User: Which surface of the target, a DUF4325 domain-containing protein, does this 64-residue minibinder cover?

Target: MTDNNDTAARISIREVCGDAPLTGTSGIKIHKLIVSHWAASKSVEVDFAKVRPSPTFLHEAIGRLIGQFPKAEIVAKLRLSGLSALDKKTLNGIVVNQYHALVNAEKLKNRPRIIPKLKE

Starting binder: SNLSEEEKKEMEKLRKIYEKKVKELGELSEEQKYDVELFEFLFEFMYNAGVFDPEVLKQVINSI

Computed backbone of the complex, before any changes:
Amino acid sequence: MTDNNDTAARISIREVCGDAPLTGTSGIKIHKLIVSHWAASKSVEVDFAKVRPSPTFLHEAIGRLIGQFPKAEIVAKLRLSGLSALDKKTLNGIVVNQYHALVNAEKLKNRPRIIPKLKE
Amino acid sequence: SNLSEEEKKEMEKLRKIYEKKVKELGELSEEQKYDVELFEFLFEFMYNAGVFDPEVLKQVINSI
Repeated sequence: MTDNNDTAARISIREVCGDAPLTGTSGIKIHKLIVSHWAASKSVEVDFAKVRPSPTFLHEAIGRLIGQFPKAEIVAKLRLSGLSALDKKTLNGIVVNQYHALVNAEKLKNRPRIIPKLKE
Repeated sequence: SNLSEEEKKEMEKLRKIYEKKVKELGELSEEQKYDVELFEFLFEFMYNAGVFDPEVLKQVINSI
């Protein structure tokens, strides 16, 4: 069992967001908390117990991390708990889509360009 | 860990299938390299963050 509790932070979605619908605004709030803890060199556990996150919430809170941080940092610093099987499927779909978006953006940067040829 | 021992066993089985496929392919195209990187990330993400969904890993293996 990995034990980072000395430097770990826990975000309870229910405590932070209350009974409000879990929407994009709520997702952005959670995203900012995660980023804040990571900037302070703390790993984060996000606890989804007793909540029903929308796909938009999962995208804004978690999916956007894929485009903003190195994959190794995400793997090392993020733990998730309390997600239902359905929400896990939704989140993994979002993660795959974010990865494909990054790959597609990289392909556009690498499109062939006019390369000046040496004269003479 | 956020995965049960049975989930870890299933993940390791899928990793062996993935490794066999990559070995059999030999030299990879650029598209295949992206799919390999996706598999590696998803494997580590599911394993460490505890977001178990083996069907996504199977789909990525098939797309390589």

Advisor: It covers a largely hydrophobic patch formed by target helices and a neighboring strand, including V75, L80, V95, V96 and Y99, with polar K88, K89, N92 and K107 alongside. The binder's second helix and the loop after it supply most of the contacts. All structures here are models, and the effects on binding are estimates that no experiment has checked.

User: The first trial combines K16E, Y34E and K58L in the binder. What happens?

Advisor: Y34, in the second helix, rests against target V103 and K107 and has a backbone hydrogen bond with Y99. K16 and K58, in the first and third helices, have no lasting target contact. Predicted binding is stronger, so this becomes the parent sequence, the baseline for further changes. E34 replaces binder E31 as the salt bridge partner of target K107, while E16 and L58 stay off the target. Binder E55 also pairs with target K89, and binder F41 and A49 gain packing against target Y99 and L80. Better charge pairing may contribute, but no single change can be credited.

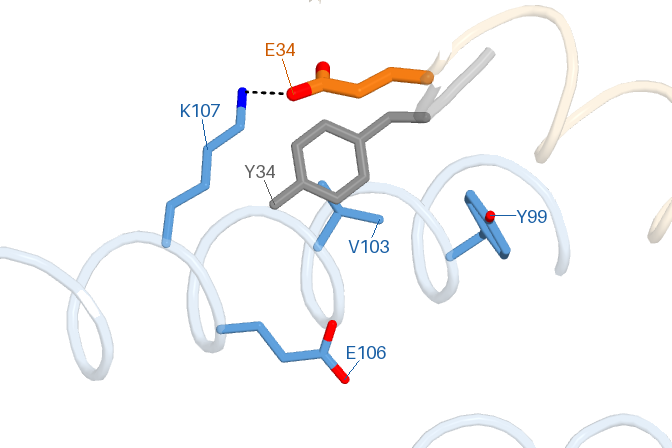
Y34E near target Y99, V103 and K107, with the old side chain gray, the new one orange and target residues blue. Only one of the repeated predictions is pictured each time, with dashes for its possible hydrogen bonds; the description keeps to bonds found in a majority of the models.

User: What about V56I?

Advisor: V56, in the third helix, only grazes target N92 and V96. Predicted binding is about the same, and the parent sequence stays. The larger isoleucine sits more fully against both residues, but that extra contact seems to add little.

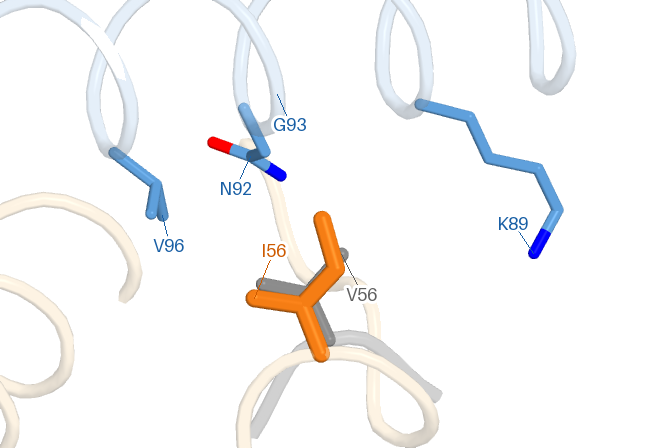
V56I beside target N92 and V96.

User: How do F45K, M46I and A49H fare together?

Advisor: All lie in the second helix. F45 nestles against target I74, L78 and V95, M46 touches N92, and A49 meets L80 through both packing and a hydrogen bond between backbones. The combination is computed to be highly unfavorable and is dropped. No reliable bound arrangement emerges. Burying lysine among hydrophobic residues or crowding the strand with histidine could be responsible, though the effects cannot be separated.

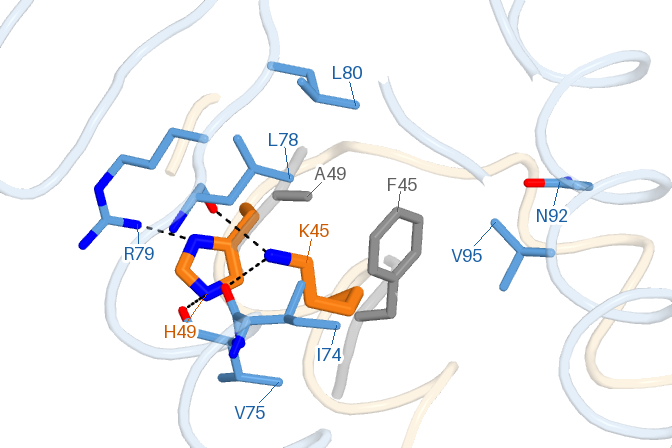
F45K and A49H near target I74, L78, L80 and V95.

User: What does E34D do?

Advisor: E34 forms the salt bridge with target K107. With aspartate, predicted binding is weaker, so glutamate stays. D34 still makes that bridge, so the contacts do not explain the loss. Perhaps the shorter side chain reaches lysine with poorer geometry.

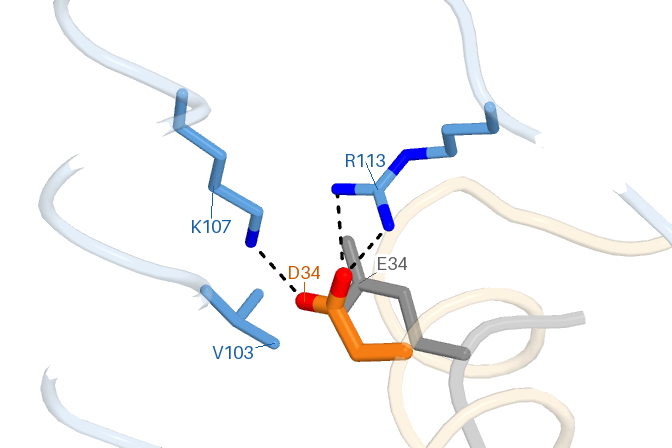
E34D beside target V103 and K107.

User: And E7Q, in the first helix?

Advisor: E7 only brushes target K88. The change is predicted to be very harmful and is not kept. Q7 has no stable target contact, and target N92 loses its backbone hydrogen bond with binder V51 while gaining a hydrogen bond with binder D53. Removing a negative charge near lysine and disturbing the loop may both matter, although the penalty is large for so faint a contact.

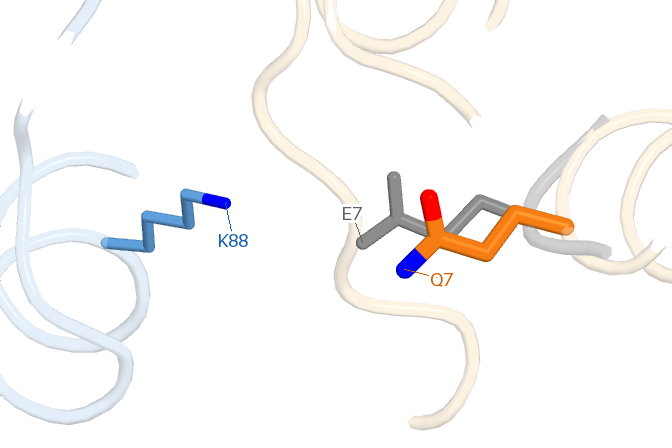
E7Q near target K88.

User: Does reversing a charge with D35K matter?

Advisor: D35 is in the second helix but has no persistent target contact. The reversal is predicted to be harmless, with no gain, and the parent sequence is retained. K35 also finds no partner, which probably explains the indifference.

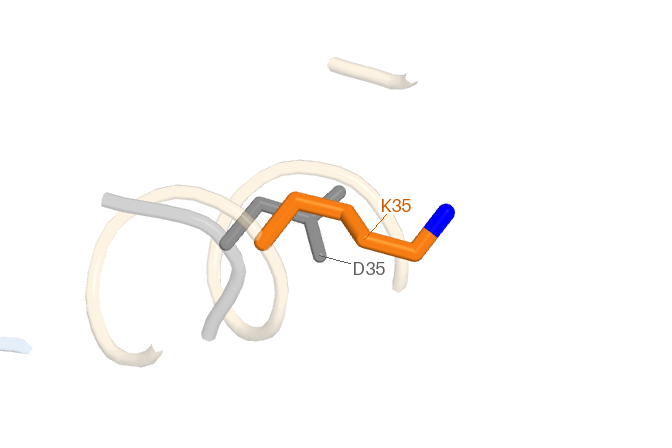
D35K, with no target residue close enough to draw.

User: What happens with L42V?

Advisor: L42, in the second helix, leans on target V96. Predicted binding is essentially unchanged, and leucine stays. Valine scarcely reaches V96, while binder D53 and V56 gain contact with target K89 and N92, possibly offsetting the lost packing.

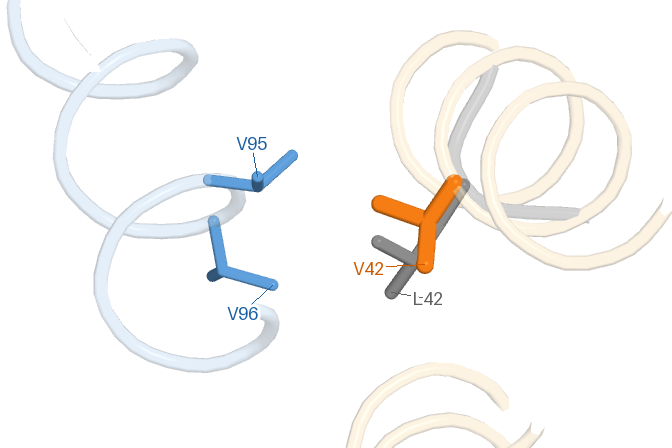
L42V beside target V95 and V96.

User: How about F52L, in the loop?

Advisor: F52 makes only glancing contact with target K88. The change is computed to be neutral and is not carried forward. Leucine just skims target K88 and N92, suggesting that neither side chain contributes much to the interface.

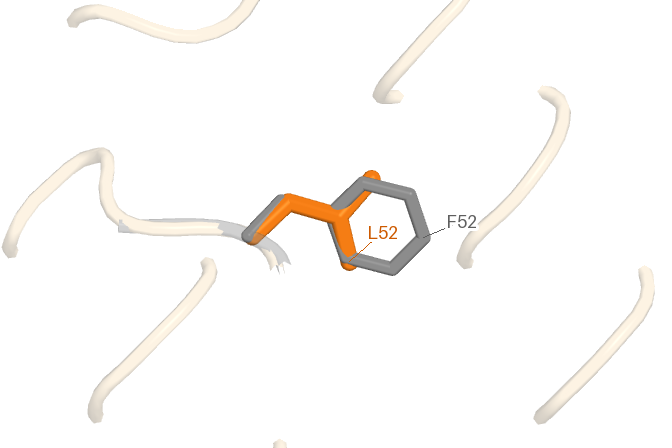
F52L, with no target residue near enough to show.

User: What does L38Y do?

Advisor: L38, in the second helix, lies against target Y99 and H100. Predicted binding is far weaker, so leucine remains. The variant has no dependable placement on the target, leaving its contacts unknown. Tyrosine may be too bulky for the space beside those rings.

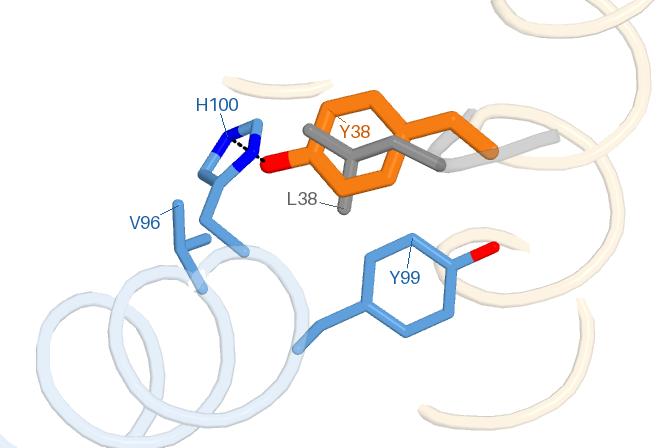
L38Y near target V96, Y99 and H100.

User: And F41L?

Advisor: F41 reaches from the second helix to target I66, K71, V75, V95 and Y99. This change is computed to be unfavorable and is set aside. Leucine keeps those partners except V75, and binder F45 loses target I74. New contacts elsewhere, including a salt bridge from binder E44 to target K71, apparently do not compensate. The broad phenylalanine ring probably fills this hydrophobic site better.

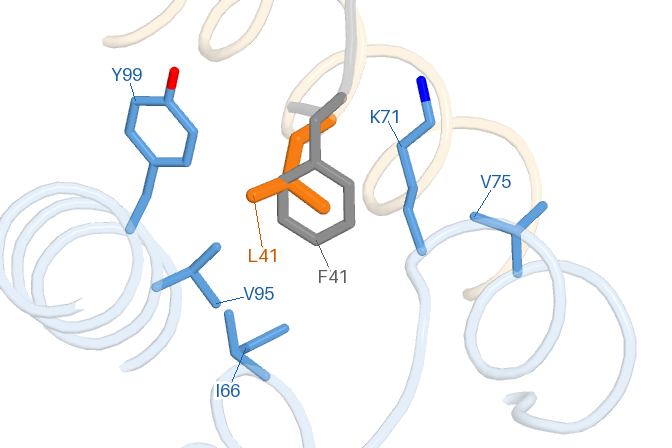
F41L among target I66, K71, V75, V95 and Y99.

User: What comes of D53E?

Advisor: D53, in the loop, lightly touches target K89 and N92. The change is predicted to be helpful and enters the parent sequence. E53 lies along target K88 and K89, binder E7 gains a salt bridge with K88, and binder V56 settles against target N92. The extra methylene plausibly lets the acidic side chain reach the lysines more easily.

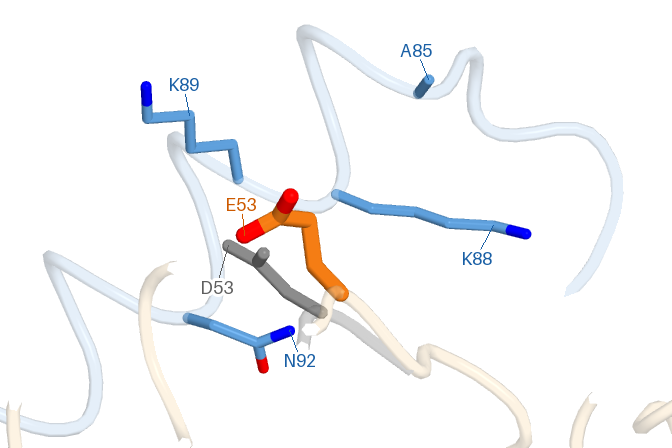
D53E beside target K88, K89 and N92.

User: How does M46H fare?

Advisor: M46 rests against target N92. Predicted binding is much weaker, and the change is discarded. Histidine keeps that contact and adds a hydrogen bond to N92, but binder V51 loses its backbone hydrogen bond to the same residue. Binder E7 also loses its bridge to target K88, and binder L38 its contact with target V96. The rigid ring may make its bond at the expense of the surrounding fit.

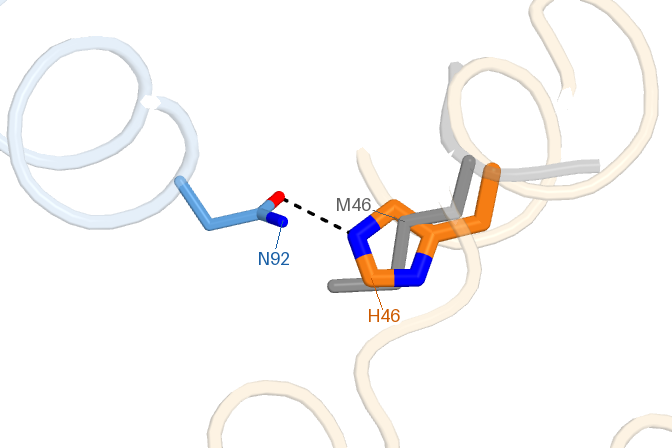
M46H beside target N92.

User: What about L38D, N48W and F52W in one trial?

Advisor: In this parent sequence, L38 contacts target V96 and Y99. N48, in the second helix, touches target V75 and has a backbone hydrogen bond with R79, while F52 grazes K88. The set is predicted to be very harmful and is rejected. No trustworthy complex emerges. A charge against hydrophobic surface or the bulk of the tryptophans could be the cause, but neither is isolated.

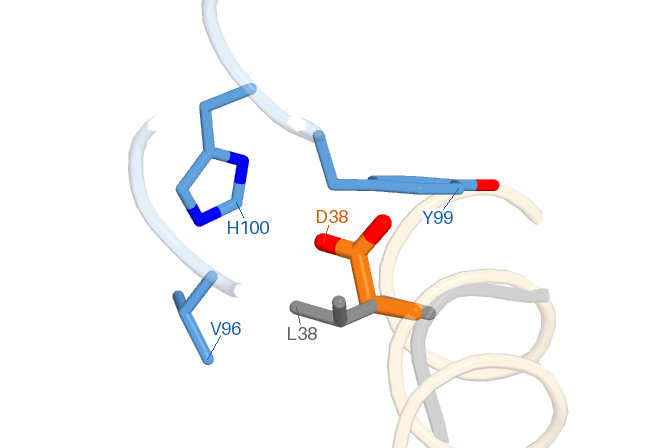
L38D near target V96, Y99 and H100, with the variant laid onto the parent's pose.

User: And F45K with A49Q and E53W?

Advisor: F45 sits against target I74, L78 and V95, A49 pairs with L80, and E53 lies along K88 and K89. Predicted binding is far weaker, so the parent sequence stands. The binder cannot be placed with confidence. Both trials containing F45K end this way, which casts suspicion on a buried lysine, but both also enlarge A49 and alter another position.

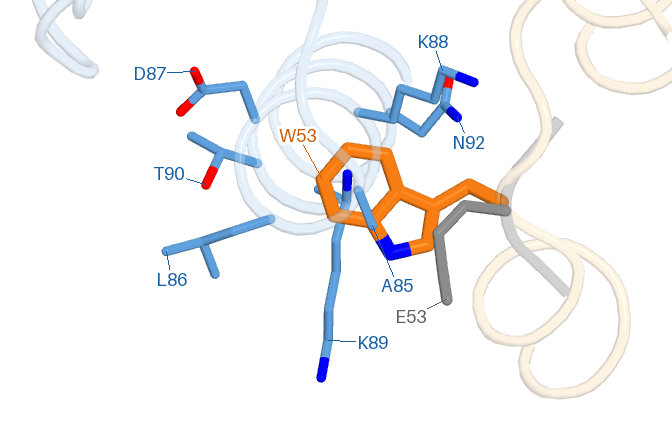
E53W near target K88, K89 and N92, with the variant overlaid on the parent's pose.

User: What does E53F do alone?

Advisor: E53 holds its negative charge near target K88 and K89. The replacement is computed to be unfavorable, and glutamate stays. Phenylalanine touches only K89, binder E55 loses its salt bridge to that lysine, and binder L38 loses target V96. This positively charged edge likely suits an acid better than an aromatic ring.

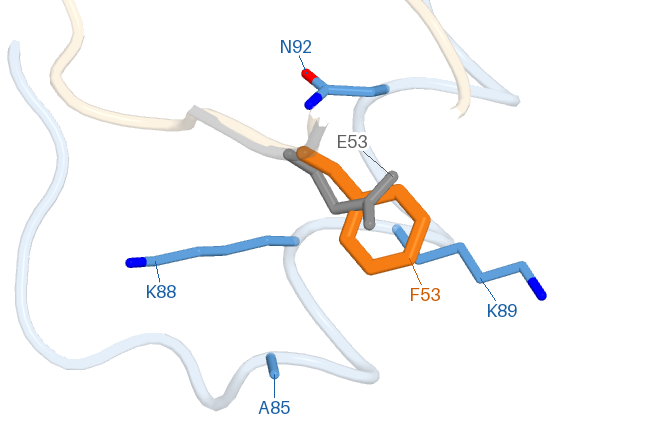
E53F beside target K88, K89 and N92.

User: How does M46Q turn out?

Advisor: M46 touches target N92 without hydrogen bonding to it. With glutamine, predicted binding is stronger, and the change joins the parent sequence. Q46 both contacts N92 and hydrogen bonds to it, while binder E53 trades its contact with target K88 for one with N92. Histidine also makes a hydrogen bond here, so that alone is insufficient. The flexible glutamine probably succeeds by adding it while preserving the backbone bond from binder V51.

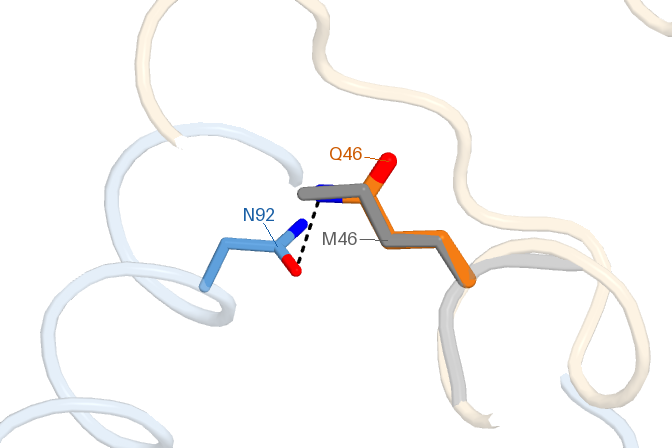
M46Q beside target N92.

User: What happens with V51F?

Advisor: V51, in the loop, touches target L80 and makes that backbone hydrogen bond to N92. The change is predicted to be strongly harmful and is left out. Phenylalanine spreads across target L80, L83, K88, L91 and N92, but the backbone bond disappears, and binder Q46 and E53 lose their hold on N92. The ring seems to displace polar interactions worth more than its added packing.

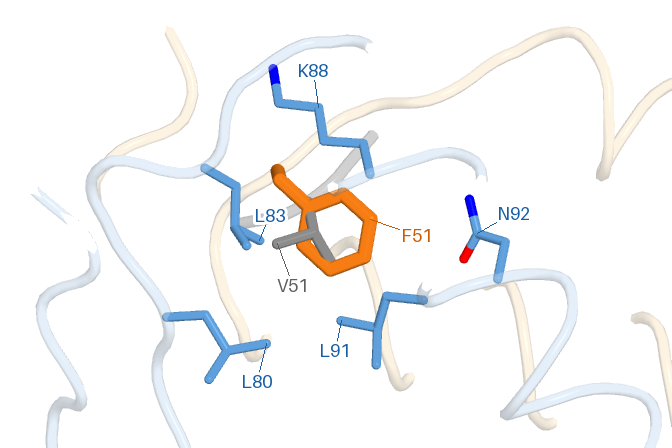
V51F among target L80, L83, K88, L91 and N92.

User: Which design is best overall, and what does this target want from a binder?

Advisor: The best design is: SNLSEEEKKEMEKLREIYEKKVKELGELSEEQKEDVELFEFLFEFQYNAGVFEPEVLLQVINSI

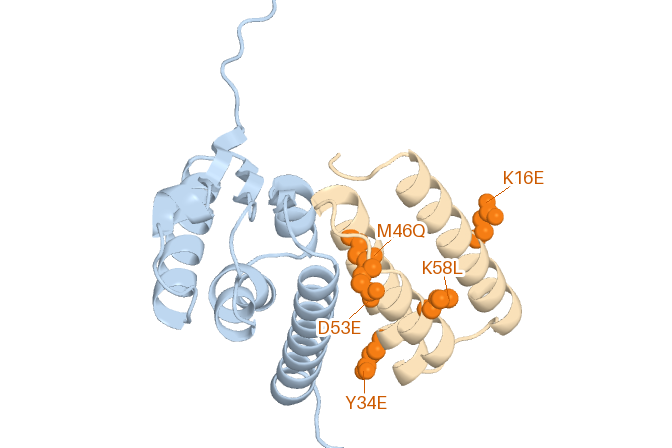
The whole final complex, with the target pale blue, the binder pale orange and side chains that differ from the start as orange spheres.

It carries K16E, Y34E, M46Q, D53E and K58L. Its predicted binding is far stronger than the starting binder's, and its interface is modeled with confidence.

The predictions favor a hydrophobic face on the binder's second helix: leucine at 38 against target Y99, phenylalanine at 41 across V75 and V95, and probably phenylalanine at 45 near I74. A small residue at binder position 49 likely protects the backbone pairing with target L80, though the evidence for 45 and 49 comes only from combined changes.

Around that core, they favor glutamate over aspartate at binder positions 34 and 53, facing target K107 and K89, and keeping binder E7 near target K88. Target N92 is best served by glutamine at 46 and a compact valine at 51 with its backbone bond intact. Binder positions 35, 42, 52 and 56 tolerate the changes tried. The predictions argue against rings at 38, 46, 51 and 53, probably against charges in the hydrophobic core, and against adding contacts at the cost of the existing hydrogen bonds to target N92.